Student: The target is a bacterial DUF1579 domain-containing protein, with this sequence: MTAPALSERLFAAGPHPDLGEHAATYGRLIGSWRGEYRDPHPAGDEVGPLEVHFGWALEGRAVQDVWLVPDAAAATRRRIMYGTTLRVFDATAKLWRVDWFNARRGAHVHLVGRRIGDDIVQTGYWDDRPQRWCFREVGADAFTWEAHGLDDDGVGWRLQTRFRLIRVR

The starting design is a 73-residue minibinder: MRPESPEEFVREIARKYRGGSKSDEEIIDIFRRRVKKSGITARELYNAFIAYYRQNKDLDIFSFFVFLLFLLR

Structure prediction before any mutation:
């Protein structure tokens, strides 16, 4: 008999029944994905590979992910990312509380997530401005992810990065 | 009687959000209709949302405010 390890207490096979319809907000993302990031820059966009993995966690009441830009060998990669997001449903507020940590930078961002059709819109505050981090056009085999910051005029949303992801089998 | 200032409008939205008696969807509908009627600009709303955040330091309400600004675009 072996005592439960962290992984056995953390990961779950599926959504908790208490989520009801709200399981579908992030539940469509469960699995593994590969693709690329594109970061706008005046001197030309920076492009590189990334991967992300989503799983049910904490009795299926949460979704956890890992985002990684591979450090692999050959690349002159500029984006430093190996991090995790914990996404917890708040049943009273009927919204998702989302906390991203980039372990390679010691960075943290808190957002609140809401589903709009095939999109997931996550809003918060980071880097001295309002942030909108969206999963766009989420389908069975692909999605786009975009981060926008709000300009000081309260009107212009500036694209900070775009990811394009394809599901891996 | 008096036209509602952006600051008063933001406080009212915050009260509805905190009060819990209305769904987010209901509050969004109220927000959209009153912004349209009032002529309050996105810039005025943003400034008022920021001022509210500085006073209250409530990230959950501010996240909702940011969502409202997104919906106006």
């Amino acid at each position: 008999m072996t005592a439960p390890a962290l992984s056995e207490r953390l990961f779950a096979a599926g959504p908790h029944p208490d989520l009801g319809e709200h399981a579908a907000t992030y539940g469509r993302l469960i699995g593994s994905w590969r693709g690329e990031y594109r970061d706008p820059h005046p001197a030309g966009d920076e492009v590189g590979p990334l991967e992300v993995h989503f799983g049910w966690a904490l009795e299926g009441r949460a979704v956890q992910d890992v985002w990684l830009v591979p450090d692999a060998a050959a690349a002159t990669r500029r984006r430093i990312m190996y991090g995790t997001t914990l996404r917890v449903f708040d049943a009273t507020a009927k919204l998702w509380r989302v906390d991203w940590f980039n372990a390679r930078r010691g960075a943290h961002v808190h957002l609140v997530g809401r589903r709009i059709g095939d999109d997931i819109v996550q809003t918060g505050y980071w880097d001295d401005r309002p942030q909108r981090w969206c999963f766009r056009e989420v389908g069975a085999d692909a999605f786009t992810w975009e981060a926008h910051g709000l300009d000081d005029d309260g009107v212009g949303w500036r694209l900070q990065t775009r990811f394009r992801l394809i599901r891996v089998r | 009687m008096r036209p509602e200032s952006p600051e008063e409008f933001v406080r009212e939205i915050a009260r509805k959000y905190r009060g819990g008696s209305k769904s987010d969807e209901e509050i969004i509908d109220i927000f959209r209709r009153r912004v349209k009627k009032s002529g309050i600009t996105a810039r005025e709303l943003y400034n008022a949302f920021i001022a509210y955040y500085r006073q209250n330091k409530d990230l959950d309400i501010f996240s909702f405010f940011v969502f409202l600004l997104f919906l106006l675009r």

Where do they meet?

Tutor: Mostly on the target's strands. The binder's fourth helix lies across target Val112, Ile116, Val121, Thr123, Tyr125, Pro130 and Trp157, a largely nonpolar surface with Arg97, Arg114 and Arg132 alongside. Its third helix reaches target Leu150 and the adjoining loop. All structures and outcomes here come from computer prediction, not measurement.

Student: Call the best design so far the template. The first mutant makes two swaps in helix four, Phe64Leu and Phe70Tyr. Phe64 grazes target Arg114, while Phe70 rests on target Val121 and Arg132. What happens?

Tutor: Predicted binding is improved, and this becomes the template. Leu64 settles against target Arg114, and Tyr70 keeps the old ring's partners. The closer fit at 64 may help, but the swaps come together, so neither can claim the credit.

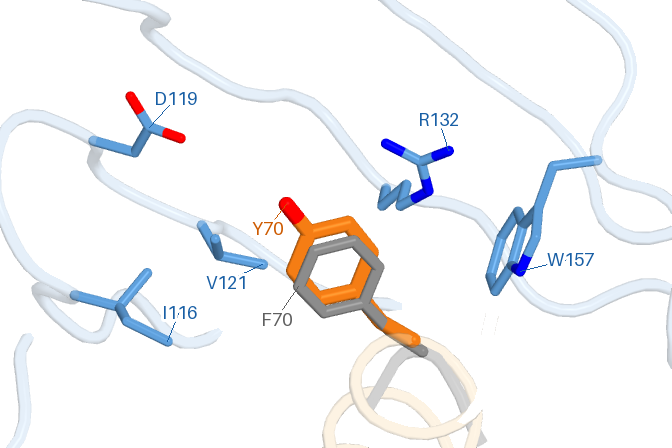
Phe70Tyr, with the old side chain gray, the new one orange, and target residues including Val121 and Arg132 blue. These views use one predicted model apiece and draw its polar contacts as dashes; only those that persist from model to model count as bonds in the text.

Student: In the same helix, Ser63 touches target Val112 and makes a backbone hydrogen bond to target Thr123. What about Ser63Val?

Tutor: That is expected to reduce affinity greatly. The model finds no reliable placement for the binder, so there are no new contacts to read. Perhaps branched valine needs more room than this spot offers.

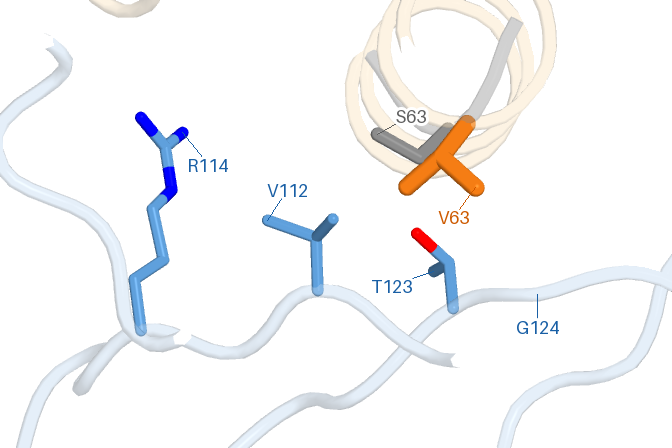
Ser63Val beside target Val112, Arg114 and Thr123.

Student: Suppose Leu64Pro comes with Leu69Tyr. Leu64 leans on target Arg114, and Leu69 only brushes target Leu150, Gly154 and Trp157.

Tutor: This mutant is far less likely to bind, by the model, and its position is uncertain. Proline lacks the backbone hydrogen a helix relies on and could distort helix four, though the bulkier tyrosine may also contribute.

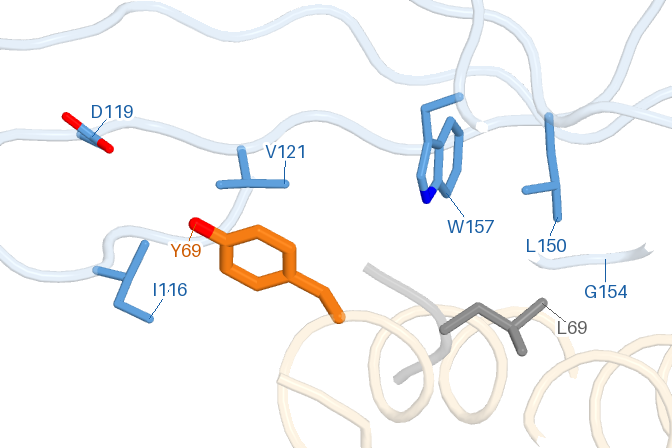
Leu69Tyr, laid onto the earlier design's pose, near target Leu150, Gly154 and Trp157.

Student: Back at Ser63, against target Val112 and Thr123, how does Ser63Asp fare?

Tutor: Predicted binding is sharply reduced, again without a trustworthy arrangement of the chains. A charged group is costly to pull out of water, which may matter beside a valine.

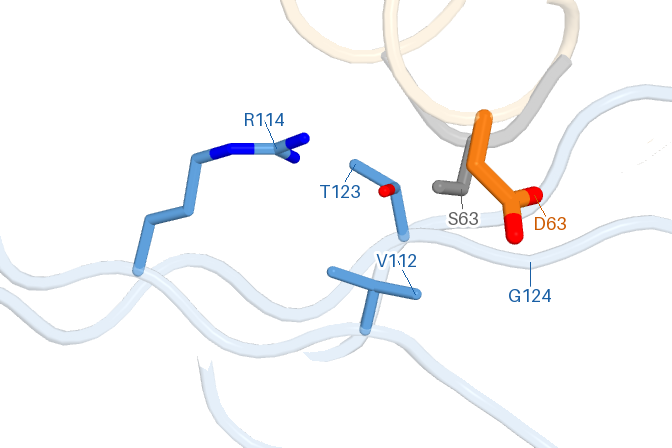
Ser63Asp with target Val112, Arg114 and Thr123.

Student: Helix four's Phe62 lies against target Tyr125 and Pro130, and its Phe67 against target Arg114 and Val121. What do Phe62Ile and Phe67Gln do together?

Tutor: The pair is predicted to be very harmful, and no dependable complex emerges. Losing either ring might remove important packing, but this mutant cannot tell us which.

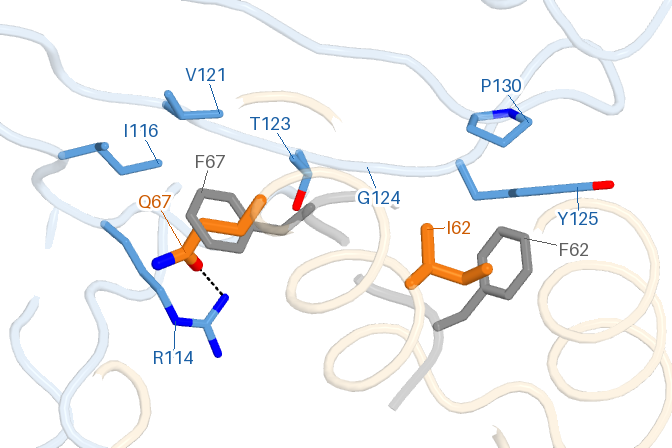
Phe62Ile and Phe67Gln among target Arg114, Val121, Tyr125 and Pro130.

Student: And Phe67Ser alone, replacing the ring on target Arg114 and Val121?

Tutor: It is expected to enhance affinity, and joins Leu64 and Tyr70 in the template. Ser67 touches target Ile116, and the binder shifts. In helix three, Arg43 now meets target Val155, Ile50 meets target Pro130, and Arg54 forms a salt bridge with target Asp128, although Ser63 loses its backbone bond to target Thr123. The large ring may have prevented this seating.

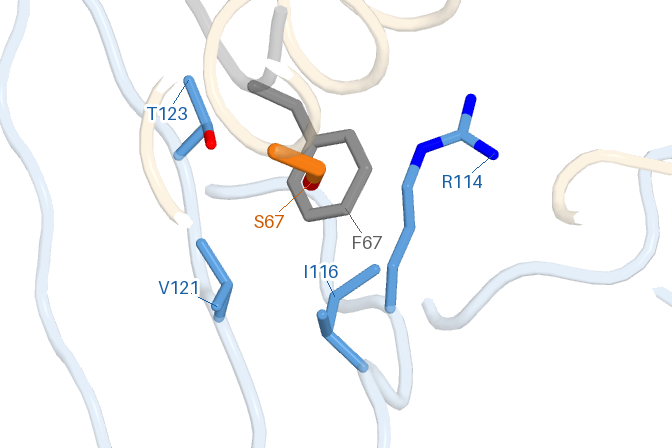
Phe67Ser near target Arg114, Ile116 and Val121.

Student: Ser23 sits in a binder loop, with no lasting target contact. What does Ser23Thr do?

Tutor: Predicted binding is essentially unchanged, so the template keeps serine. Threonine finds no steady partner either, which probably explains the indifference.

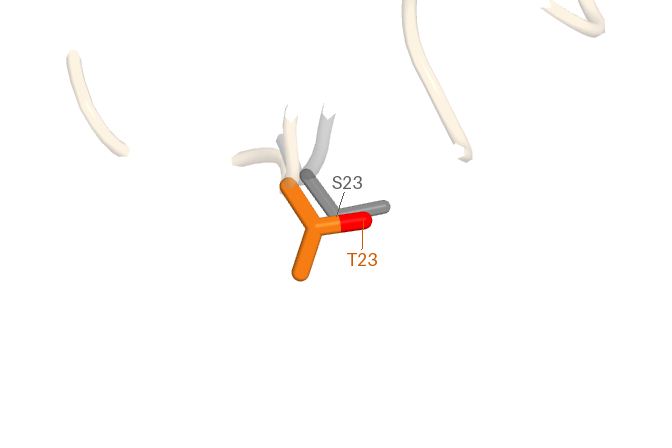
Ser23Thr, with no target residue close enough to draw.

Student: Binder Phe62 now touches target Thr123, Tyr125 and Pro130. What if Phe62Tyr adds a hydroxyl?

Tutor: The model makes binding much less likely. Tyr62 keeps target Thr123 and Pro130 but loses Tyr125, suggesting that the hydroxyl fits poorly and displaces the ring. That also casts suspicion on the earlier Phe62Ile, without proving it responsible.

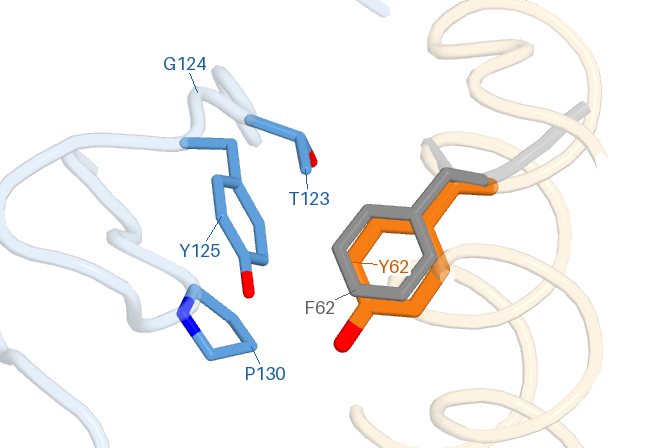
Phe62Tyr beside target Thr123, Tyr125 and Pro130.

Student: Binder Tyr70 now hydrogen-bonds to target Asp119 and Arg136, and nestles against Val121, Arg132 and Cys134 there. How about Tyr70Val?

Tutor: Expected affinity is greatly reduced. Val70 touches target Arg132 and Trp157, but both hydrogen bonds vanish, and binder Leu64, Val66 and Leu71 lose contacts too. Tyrosine's reach seems to steady this stretch of helix.

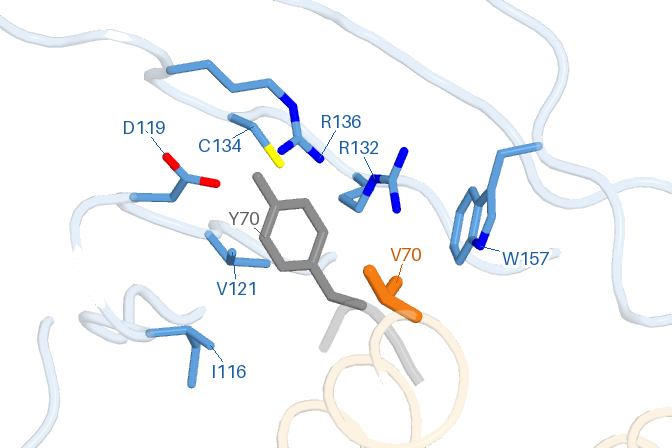
Tyr70Val with target Asp119, Val121, Arg132, Arg136 and Trp157.

Student: Asp60, in helix four, touches target Leu95, forms a salt bridge with target Arg97 and makes a backbone hydrogen bond to target Arg114. What follows from Asp60Pro?

Tutor: Predicted binding is reduced. Pro60 retains the packing and the backbone bond, and binder Tyr17 gains a hydrogen bond to target Ala93's backbone. But proline has no charge, and the missing salt bridge is the likely cost.

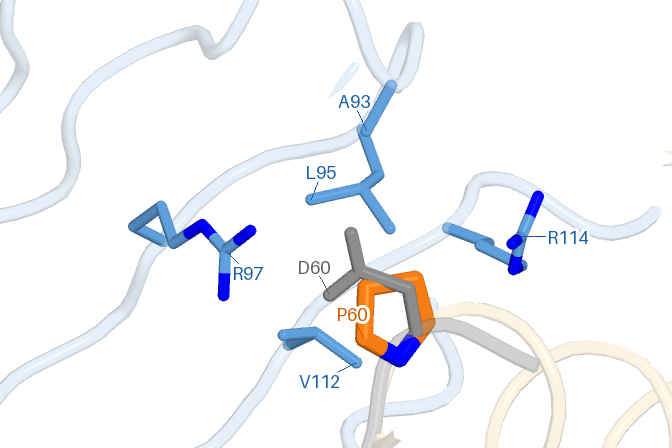
Asp60Pro near target Leu95, Arg97 and Arg114.

Student: Tyr17 in helix one hydrogen-bonds to target Arg114, and Tyr53 in helix three rests on target Tyr125. What about Tyr17Asp with Tyr53Leu?

Tutor: Together they are predicted to be very harmful. Asp17 hardly reaches target Arg114, and Leu53 has no stable target partner. The helix-three contacts gained with Phe67Ser also disappear. Shorter side chains may fail to span these gaps, but the blame cannot be divided.

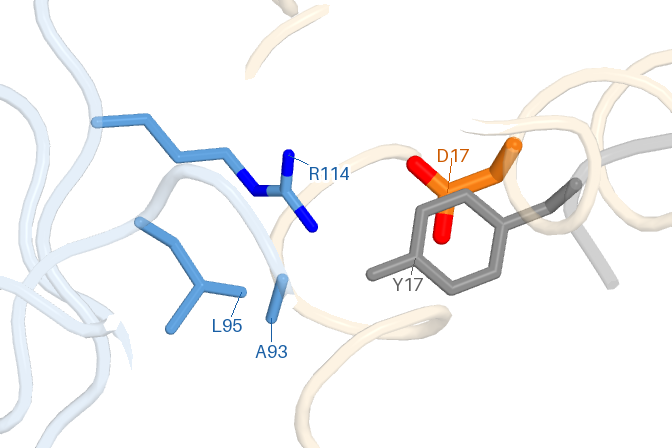
Tyr17Asp with target Ala93, Leu95 and Arg114.

Student: Binder Ser67 touches target Ile116. What does Ser67Asp change?

Tutor: It is predicted to be harmless, with no clear gain, so serine stays. Asp67 keeps that contact and adds a salt bridge to target Arg114, while binder Arg54 loses its bridge to target Asp128. Such gains and losses may roughly cancel.

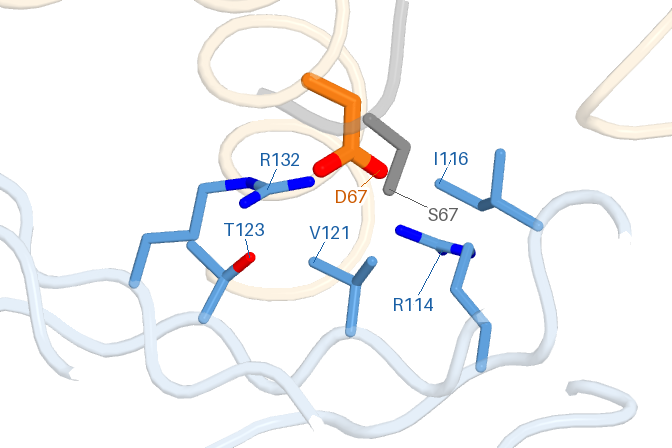
Ser67Asp beside target Arg114 and Ile116.

Student: Returning to binder Asp60, the partner of target Leu95, Arg97 and Arg114, how does Asp60Trp do?

Tutor: It is expected to reduce affinity steeply. Like proline, tryptophan keeps the packing and backbone bond but forfeits the salt bridge. In addition, binder Ser63 leaves target Val112 and binder Ser67 leaves target Ile116, so its bulk may unseat the helix.

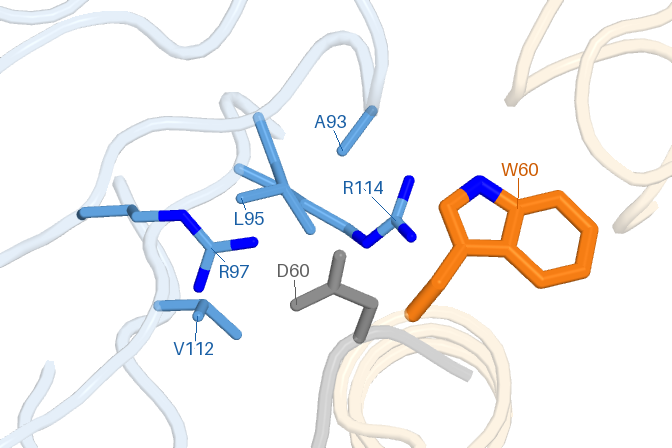
Asp60Trp near target Leu95, Arg97, Val112 and Arg114.

Student: In the current template, Ser63 contacts target Val112 and Thr123 and hydrogen-bonds to target Arg114. What does Ser63Asp do in this setting?

Tutor: Once more, predicted binding is greatly reduced. Yet Asp63 keeps the packing, forms a salt bridge with target Arg114 and hydrogen-bonds to target Thr123, so its own contacts do not explain the result. Burying the charge may cost more than those bonds repay, and binder Phe62 also loses target Tyr125.

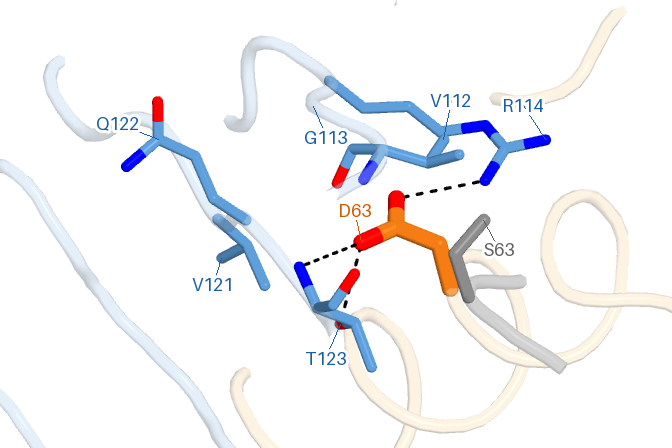
Ser63Asp among target Val112, Arg114, Val121 and Thr123.

Student: Tyr46, in helix three, lies against target Leu150 and Trp157, with a hydrogen bond to the latter. What about Tyr46Met?

Tutor: This mutant is more likely to bind, by the model, and becomes the template. Met46 keeps only target Leu150, so the contacts offer no clear explanation. A flexible nonpolar chain may simply fit more comfortably.

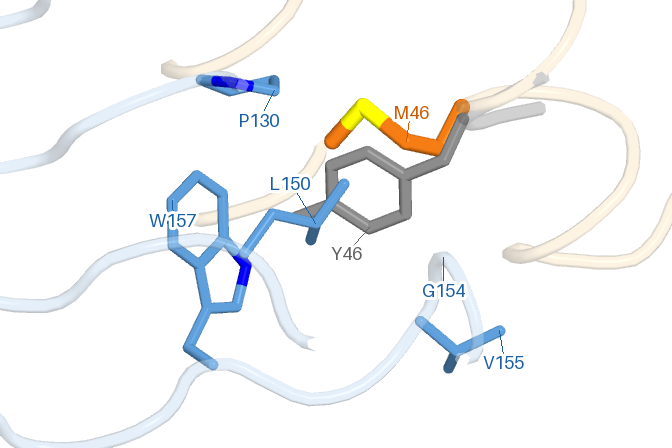
Tyr46Met with target Pro130, Leu150 and Trp157.

Student: Which design comes out best overall?

Tutor: The one carrying Tyr46Met, Phe64Leu, Phe67Ser and Phe70Tyr, whose predicted binding is greatly improved over the start: MRPESPEEFVREIARKYRGGSKSDEEIIDIFRRRVKKSGITARELMNAFIAYYRQNKDLDIFSLFVSLLYLLR

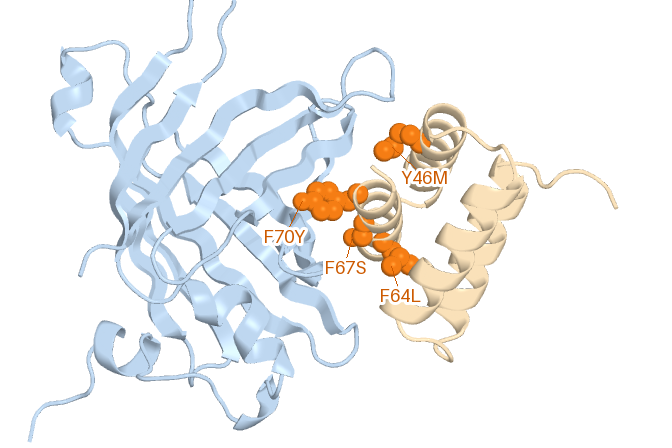
The final complex, with the target pale blue, the binder pale orange, and side chains that differ from the start as orange spheres.

Student: So what does this target want from a binder?

Tutor: The predictions favor a helix seated closely across the strands. Along it, they favor aspartate at 60 for target Arg97, phenylalanine at 62 for target Tyr125 and Pro130, and small, neutral serine at 63 against target Val112 and Thr123. At 70 they favor a long aromatic side chain, with tyrosine reaching target Asp119. Position 67 does better with a small polar residue than with phenylalanine.

Leucine at 64 rests on target Arg114, though its contribution is never isolated. Outside that helix, the predictions favor methionine at 46 and keeping the tyrosine pair at 17 and 53.

They disfavor removing the charge at 60, adding a hydroxyl at 62, putting valine or aspartate at 63, shortening 70 to valine, and probably introducing proline into helix four. An added salt bridge does not by itself improve predicted binding, so judge each swap by what happens across the whole interface.